The target was the bacterial ribonuclease VapC.

Target sequence: MYLLDTNICIYIINNSPLKVVQHIKTLNPHQIKLSAISLAELEYGVSKSRHREQNRQALVHFASAFDILAFTDRDAEVYGLLRAALERKGRIIGPYDLEIAAQAVSRKLTLVSNNTAEFSRIPNLKLENWV

Starting minibinder: MSRKERLKKLAEEDAKKILKISGNKNEGPSLLAELMLYYAERAIKSGSDEYIDLVEEWIKEKVEKFVERFRRYRRQ

Predicted complex (target, then binder):
Amino acid sequence: MYLLDTNICIYIINNSPLKVVQHIKTLNPHQIKLSAISLAELEYGVSKSRHREQNRQALVHFASAFDILAFTDRDAEVYGLLRAALERKGRIIGPYDLEIAAQAVSRKLTLVSNNTAEFSRIPNLKLENWV
Amino acid sequence: MSRKERLKKLAEEDAKKILKISGNKNEGPSLLAELMLYYAERAIKSGSDEYIDLVEEWIKEKVEKFVERFRRYRRQ
């Protein structure tokens, strides 16, 4: 079971990369999740874009292919623990990225990201790079 | 009509449906349509009635959500 980070979502939408799409095809229905936090960032990108209609269509086709995960109270508990632990070690991760990572840890999902250096700092996070 | 024939027909018809509704002609392939066709073919080749039923339910769910989402965006 996989959760895509926001940058991977953007990469897929903008590039339709053959390698990543072929990997998705090897999986089963419902095996890939999107975070509602990533979706919010993608919706902001569409609303801000000079090509709103085109980008909105691309987002609808992309987002409709996957299950979208809400940020729950259980995810929030994990987020608080992770943030406090990282801050005690003097490590900074963007709050949106940390919320997405908290969903992955809380729900025992593998996070898919090309920013493995940032996310490798998070304990108990399963991490893959499909790029 | 067999499970395999029903799933094949559903996947082909609904892939055309979402492309027609969006007007997506040359903007590249729809990931949703591509996955629907691919998963249907794999389920049919598997011979698993459980996997065929899973893919059929998944297609119906994702097409319904696609239509709903697209309709909301059209109103903006």

All structures and binding changes here are a computer model's predictions, not laboratory observations.

The first trial, F66R+F70P, replaced two binder phenylalanines resting on target V60, with F66 also reaching H61 and S64. Predicted binding was far weaker. No reliable complex emerged, but burying a charge and putting proline in a helix could both have hurt. The starting design remained the template, the best design so far.

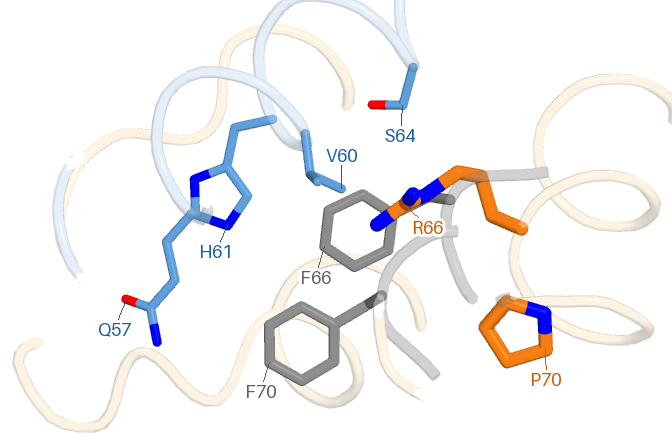
F66R+F70P near target Q57, V60, H61 and S64, with old side chains gray, new ones orange and target residues blue. Each close-up shows one of several predicted models, with close polar atoms joined by dashes; a bond that most other predictions lack is treated as absent in the text.

Next came L31V+W58T. Binder L31 had touched target A65 and F66, and W58 target P29 and H30. The modelled interaction got weaker. V31 traded A65 for target I12, and T58 kept only P29, so the smaller side chains probably covered too little surface.

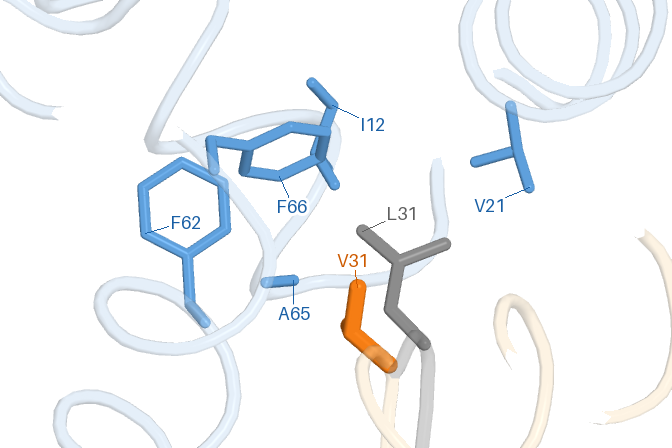
L31V near target I12, A65 and F66.

Trial three, L31F+L32I+Y38A, revisited L31 along with L32, which lay against target S64 and A65, and Y38, against target K25. Predicted binding was stronger, and this became the template. F31 added target I24 and F62, I32 added H61, and A38 still met K25. Fuller hydrophobic packing likely helped, though no swap was tested alone.

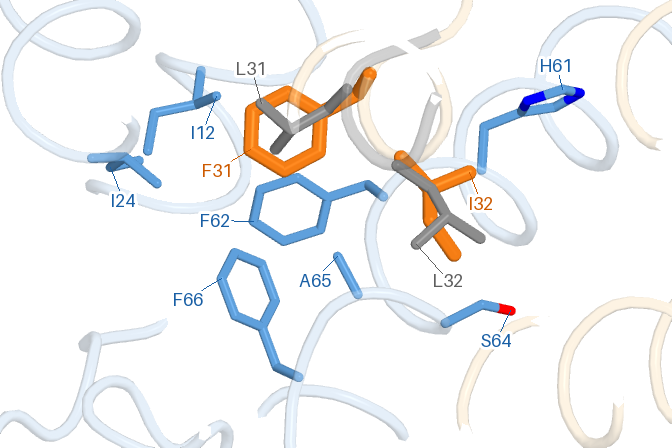
L31F+L32I near target I24, H61, F62 and A65.

In R42Y+Y51H, both original residues had hydrogen-bonded to target N28, and R42 also to the backbone of K25, T26 and L27. The calculation disfavored the pair. Y42 made no lasting contact and H51 only grazed N28, suggesting that the lost hydrogen bonds mattered.

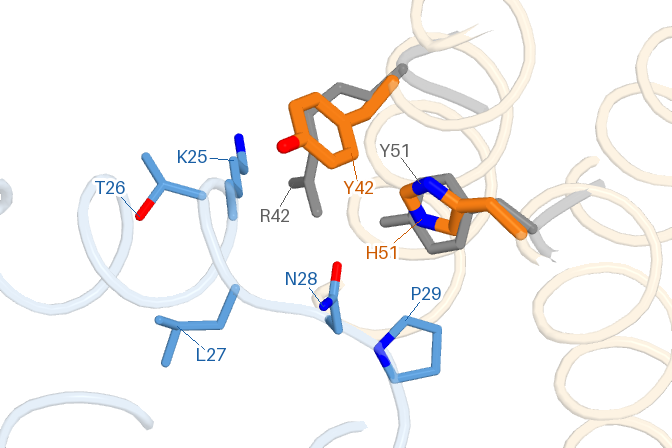
R42Y+Y51H near target K25 through P29.

L35Y+Y51F changed a leucine lying on target I24 and K25, and the tyrosine bonded to target N28. It was predicted to weaken binding. Y35 bonded to the target backbone at I24 and L27, but binder Y39 lost its own bond to I24, and F51 could offer N28 none. The gains apparently did not cover the losses.

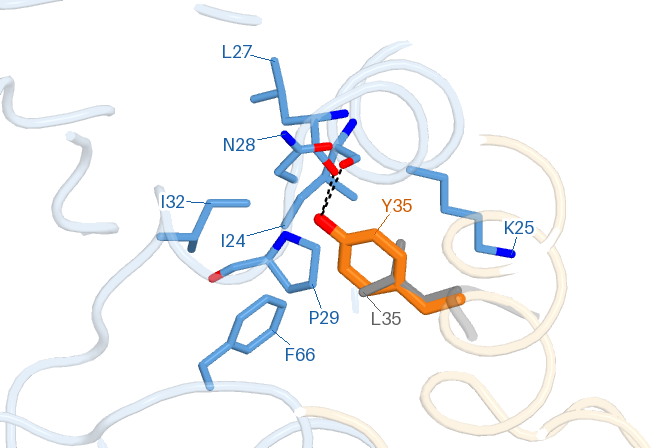
L35Y near target I24, K25, L27 and P29.

Trial six was I32L+Y73L, where I32 had contacted target H61, S64 and A65, and Y73 target R56. The modelled interaction weakened. L73 kept R56, but L32 lost H61, so isoleucine's branching may fit this spot better.

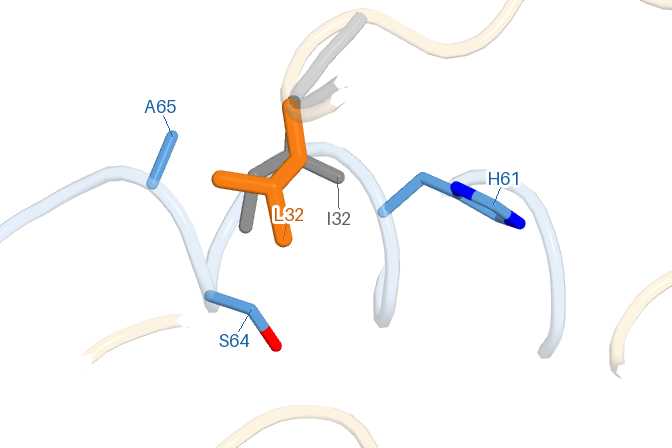
I32L near target H61, S64 and A65.

I18T+F31W altered a residue that skimmed target H61 and the ring seated among target I24, F62, A65 and F66. Predicted binding was weaker. W31 reached target I12 and V21 but left A65 and F66, while binder I32 lost H61. The larger ring may have shifted the surrounding packing.

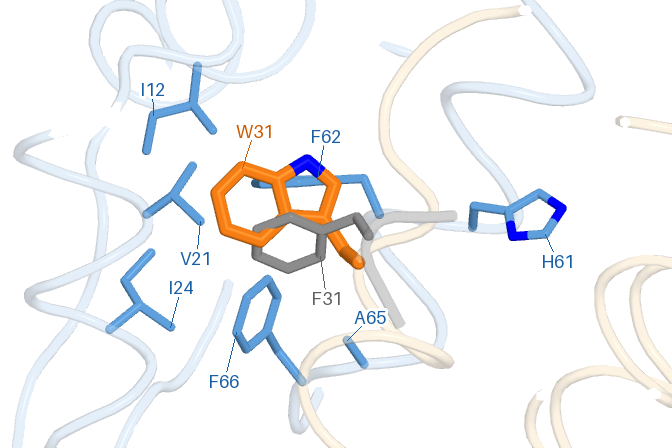
F31W near target I12, V21, I24 and F62.

Trial eight combined N24L+E34D+Y39F+Y73M. Binder N24 had no stable partner, E34 formed a salt bridge with target K25, Y39 bonded to the backbone of target I24, and Y73 leaned on R56. The calculation favored the set, which became the template. M73 spread across target R56, Q57 and V60, F39 retained K25 and P29, and L24 and D34 made only glancing contact. Better packing may have outweighed the lost hydrogen bonds, including those from binder R42 and Y51 to target N28.

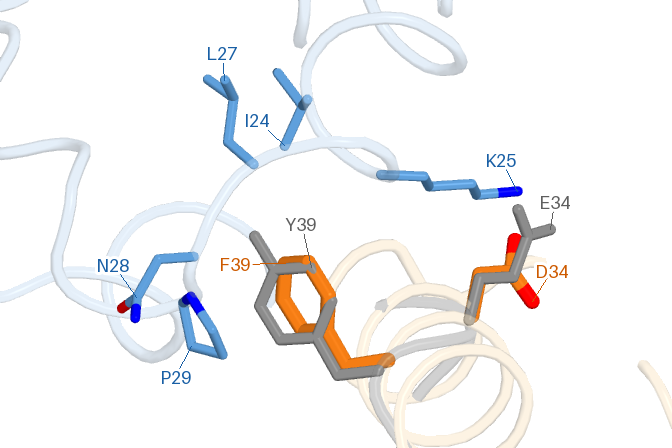
Y39F+E34D near target I24, K25 and P29.

Before K16Q+Y51F+F70Y, binder K16 had no regular contact, Y51 only brushed the target loop around N28, and F70 rested on Q57 and V60. Predicted binding was essentially unchanged, so the template stayed. Y70 added a hydrogen bond to Q57, perhaps worth little more than the bonds to water it replaced.

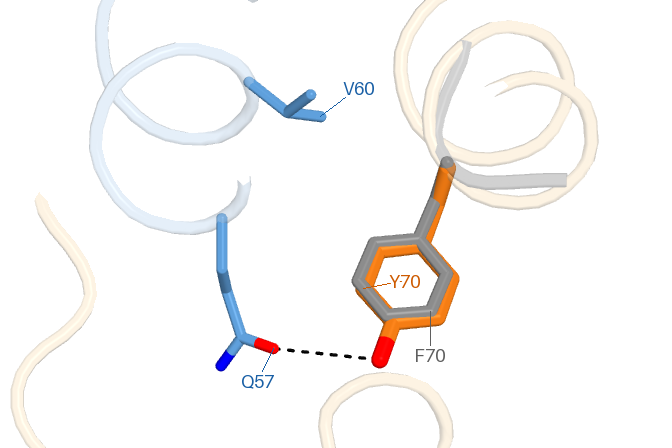
F70Y near target Q57 and V60.

Trial ten, P29E+K65A, swapped a binder loop proline with no steady partner and a lysine that grazed target S64. The modelled interaction got stronger, and both swaps entered the template. Neither new residue gained a contact, although binder S30 settled against target H61. The contacts do not clearly explain this gain.

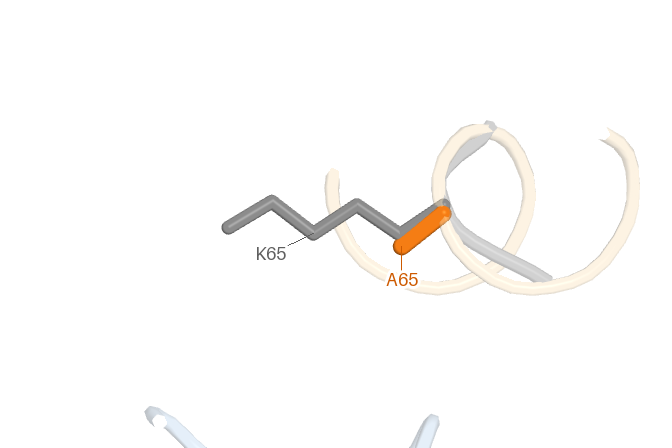
K65A, with no target residue near enough to draw.

S30M+R42M+K62M replaced three polar links: S30 to target H61, R42 to the target backbone, and the salt bridge from K62 to target D67. Predicted binding was much weaker. The methionines touched H61, K25 and A65, respectively, but nonpolar contact probably could not substitute for hydrogen bonds and charge pairing.

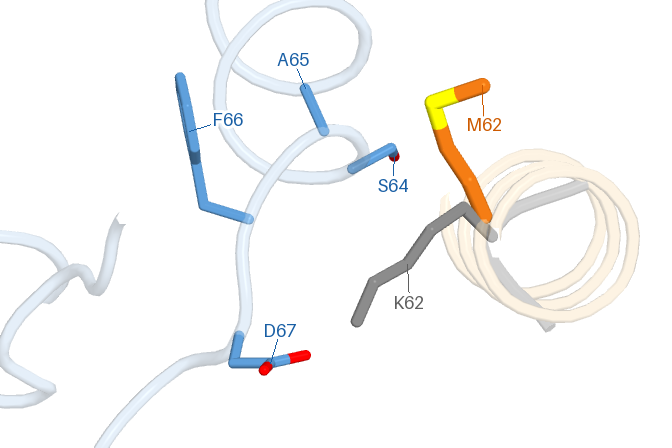
K62M near target A65, F66 and D67.

Then came F39L+W58N+A65N+M73W. On the target, F39 had covered I24, K25 and P29; W58 had covered P29, H30 and A65; and M73 had covered R56, Q57 and V60. Binder A65 hardly reached S64. The calculation strongly disfavored this set. L39 kept only P29, N58 lost steady contact, and W73 exchanged V60 for E53. Stripping aromatic rings from around target P29 was a likely cost.

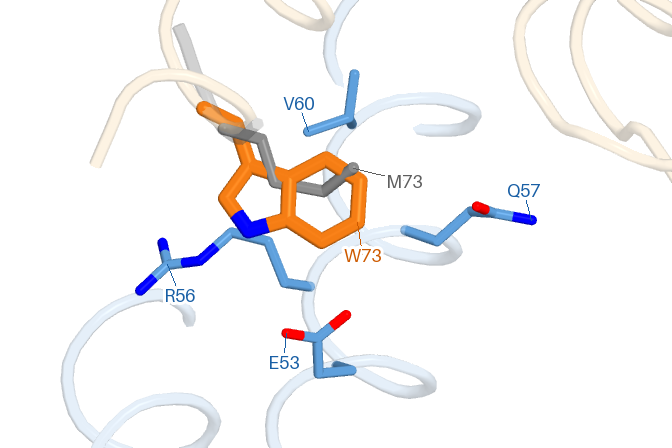
M73W near target E53, R56, Q57 and V60.

In I18N+F31Y+I32L+F66I, binder F31 had been sitting among target I12, F62, A65 and F66, while the other three residues met target H61, I18 only faintly. The modelled interaction became far weaker. Y31 bonded to the I12 backbone but left target A65 and F66, and both L32 and I66 lost H61. One new hydrogen bond seemingly could not repay that packing.

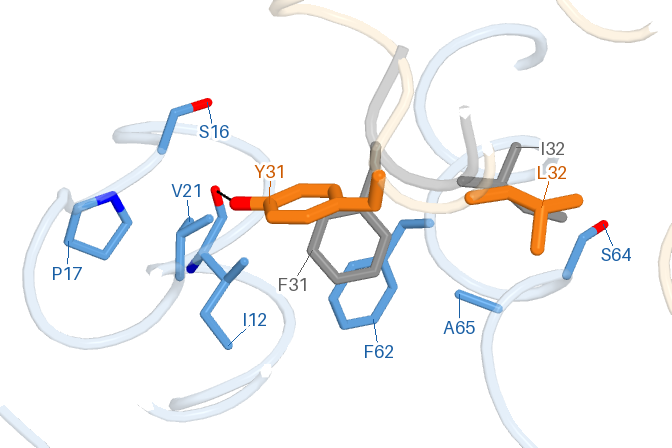
F31Y+I32L near target I12, F62, S64 and A65.

F31W+L54Q+F70L changed that same F31, plus L54 on target P29 and F70 on Q57 and V60. It was predicted to weaken binding. W31 again abandoned target A65 and F66, Q54 lost P29, and L70 scarcely reached its partners. Any of these hydrophobic losses could have contributed.

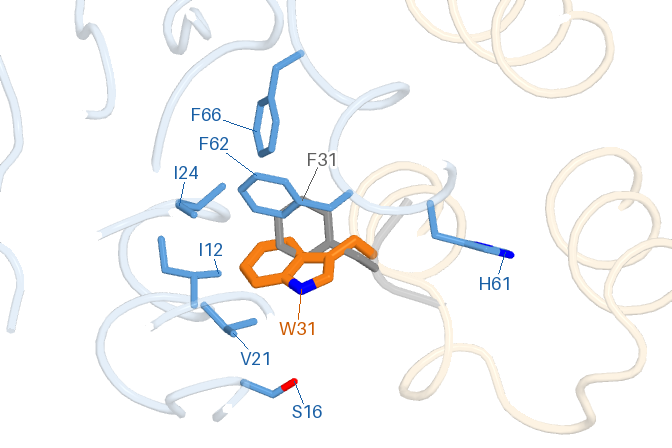
F31W near target I12, V21, F62 and F66.

Trial fifteen, I18A+S30P+I32Y, centered on target H61, which I18 brushed, S30 hydrogen-bonded and I32 pressed against. Predicted binding was far weaker. P30 still touched H61 but lacked the bond, a plausible cost. Y32 kept the same partners, though its bulk may have fitted poorly.

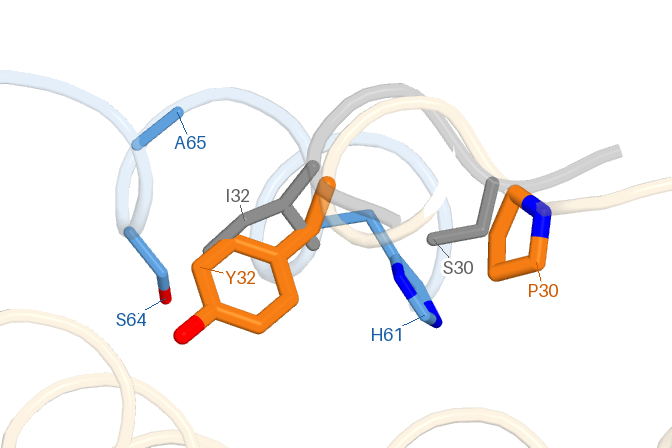
I32Y+S30P near target H61, S64 and A65.

S30M+I32P+L35W changed two of those H61 partners and the leucine on target I24 and K25. The calculation heavily disfavored it. W35 extended to target I12, V21 and F66, but M30 lost the hydrogen bond and P32 lost S64 and A65. Proline may also have distorted the binder's second helix.

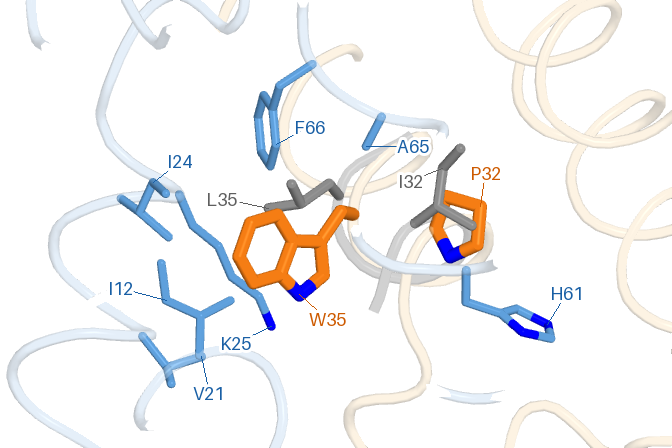
L35W+I32P near target I12, I24, K25 and H61.

F31H+Y51I+V55L+M73Q replaced the ring beside target F62, two residues near target P29, and the methionine across R56, Q57 and V60. Predicted binding was much weaker. The binder could not be placed with confidence, so its contacts are unknown, but making positions 31 and 73 more polar may have undermined both packing sites.

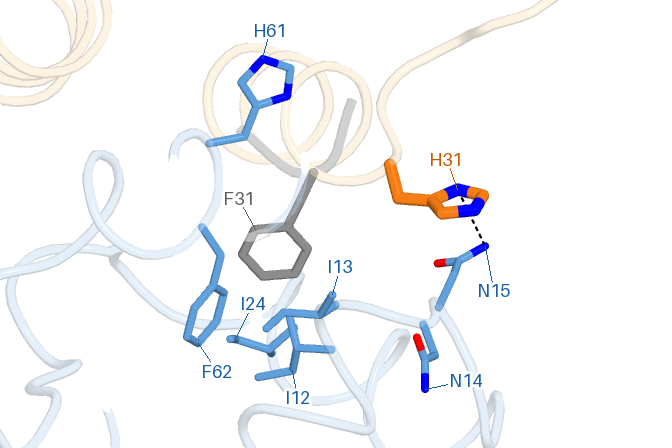
F31H near target I12, I24, H61 and F62.

The best design was therefore the template from trial ten, carrying N24L+P29E+L31F+L32I+E34D+Y38A+Y39F+K65A+Y73M. Its interface was confidently modelled, and its predicted binding was far stronger than at the start.

Final sequence: MSRKERLKKLAEEDAKKILKISGLKNEGESFIADLMLAFAERAIKSGSDEYIDLVEEWIKEKVEAFVERFRRMRRQ

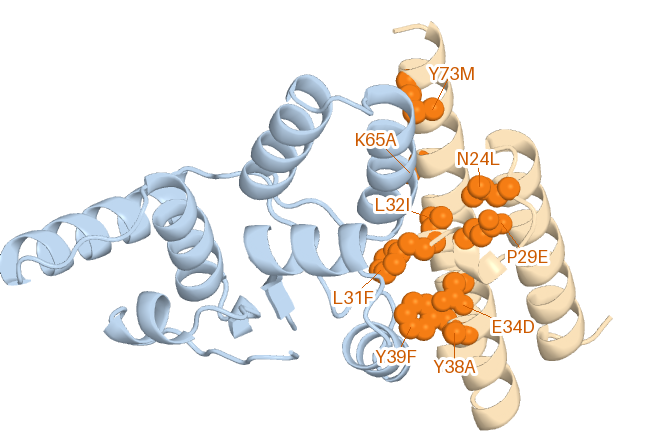
The final complex, with the target pale blue, the binder pale orange and side chains changed from the start as orange spheres.

Because swaps always came in groups, the lessons for single positions are inferences. The predictions favored closely fitted hydrophobic side chains: phenylalanine at binder 31 against target I12, F62, A65 and F66, isoleucine at 32 beside H61, and leucine at 35 on I24. They also favored surrounding target P29 with binder F39, L54, V55 and W58, and covering target V60 with binder F66, F70 and M73.

The polar links they favored keeping were binder S30 to target H61, R42 to the target backbone from K25 to L27, and K62 to D67. They disfavored designs that removed those links, shrank W58, put proline at 30, 32 or 70, or placed a smaller, larger or more polar side chain at 31, even when new contacts appeared.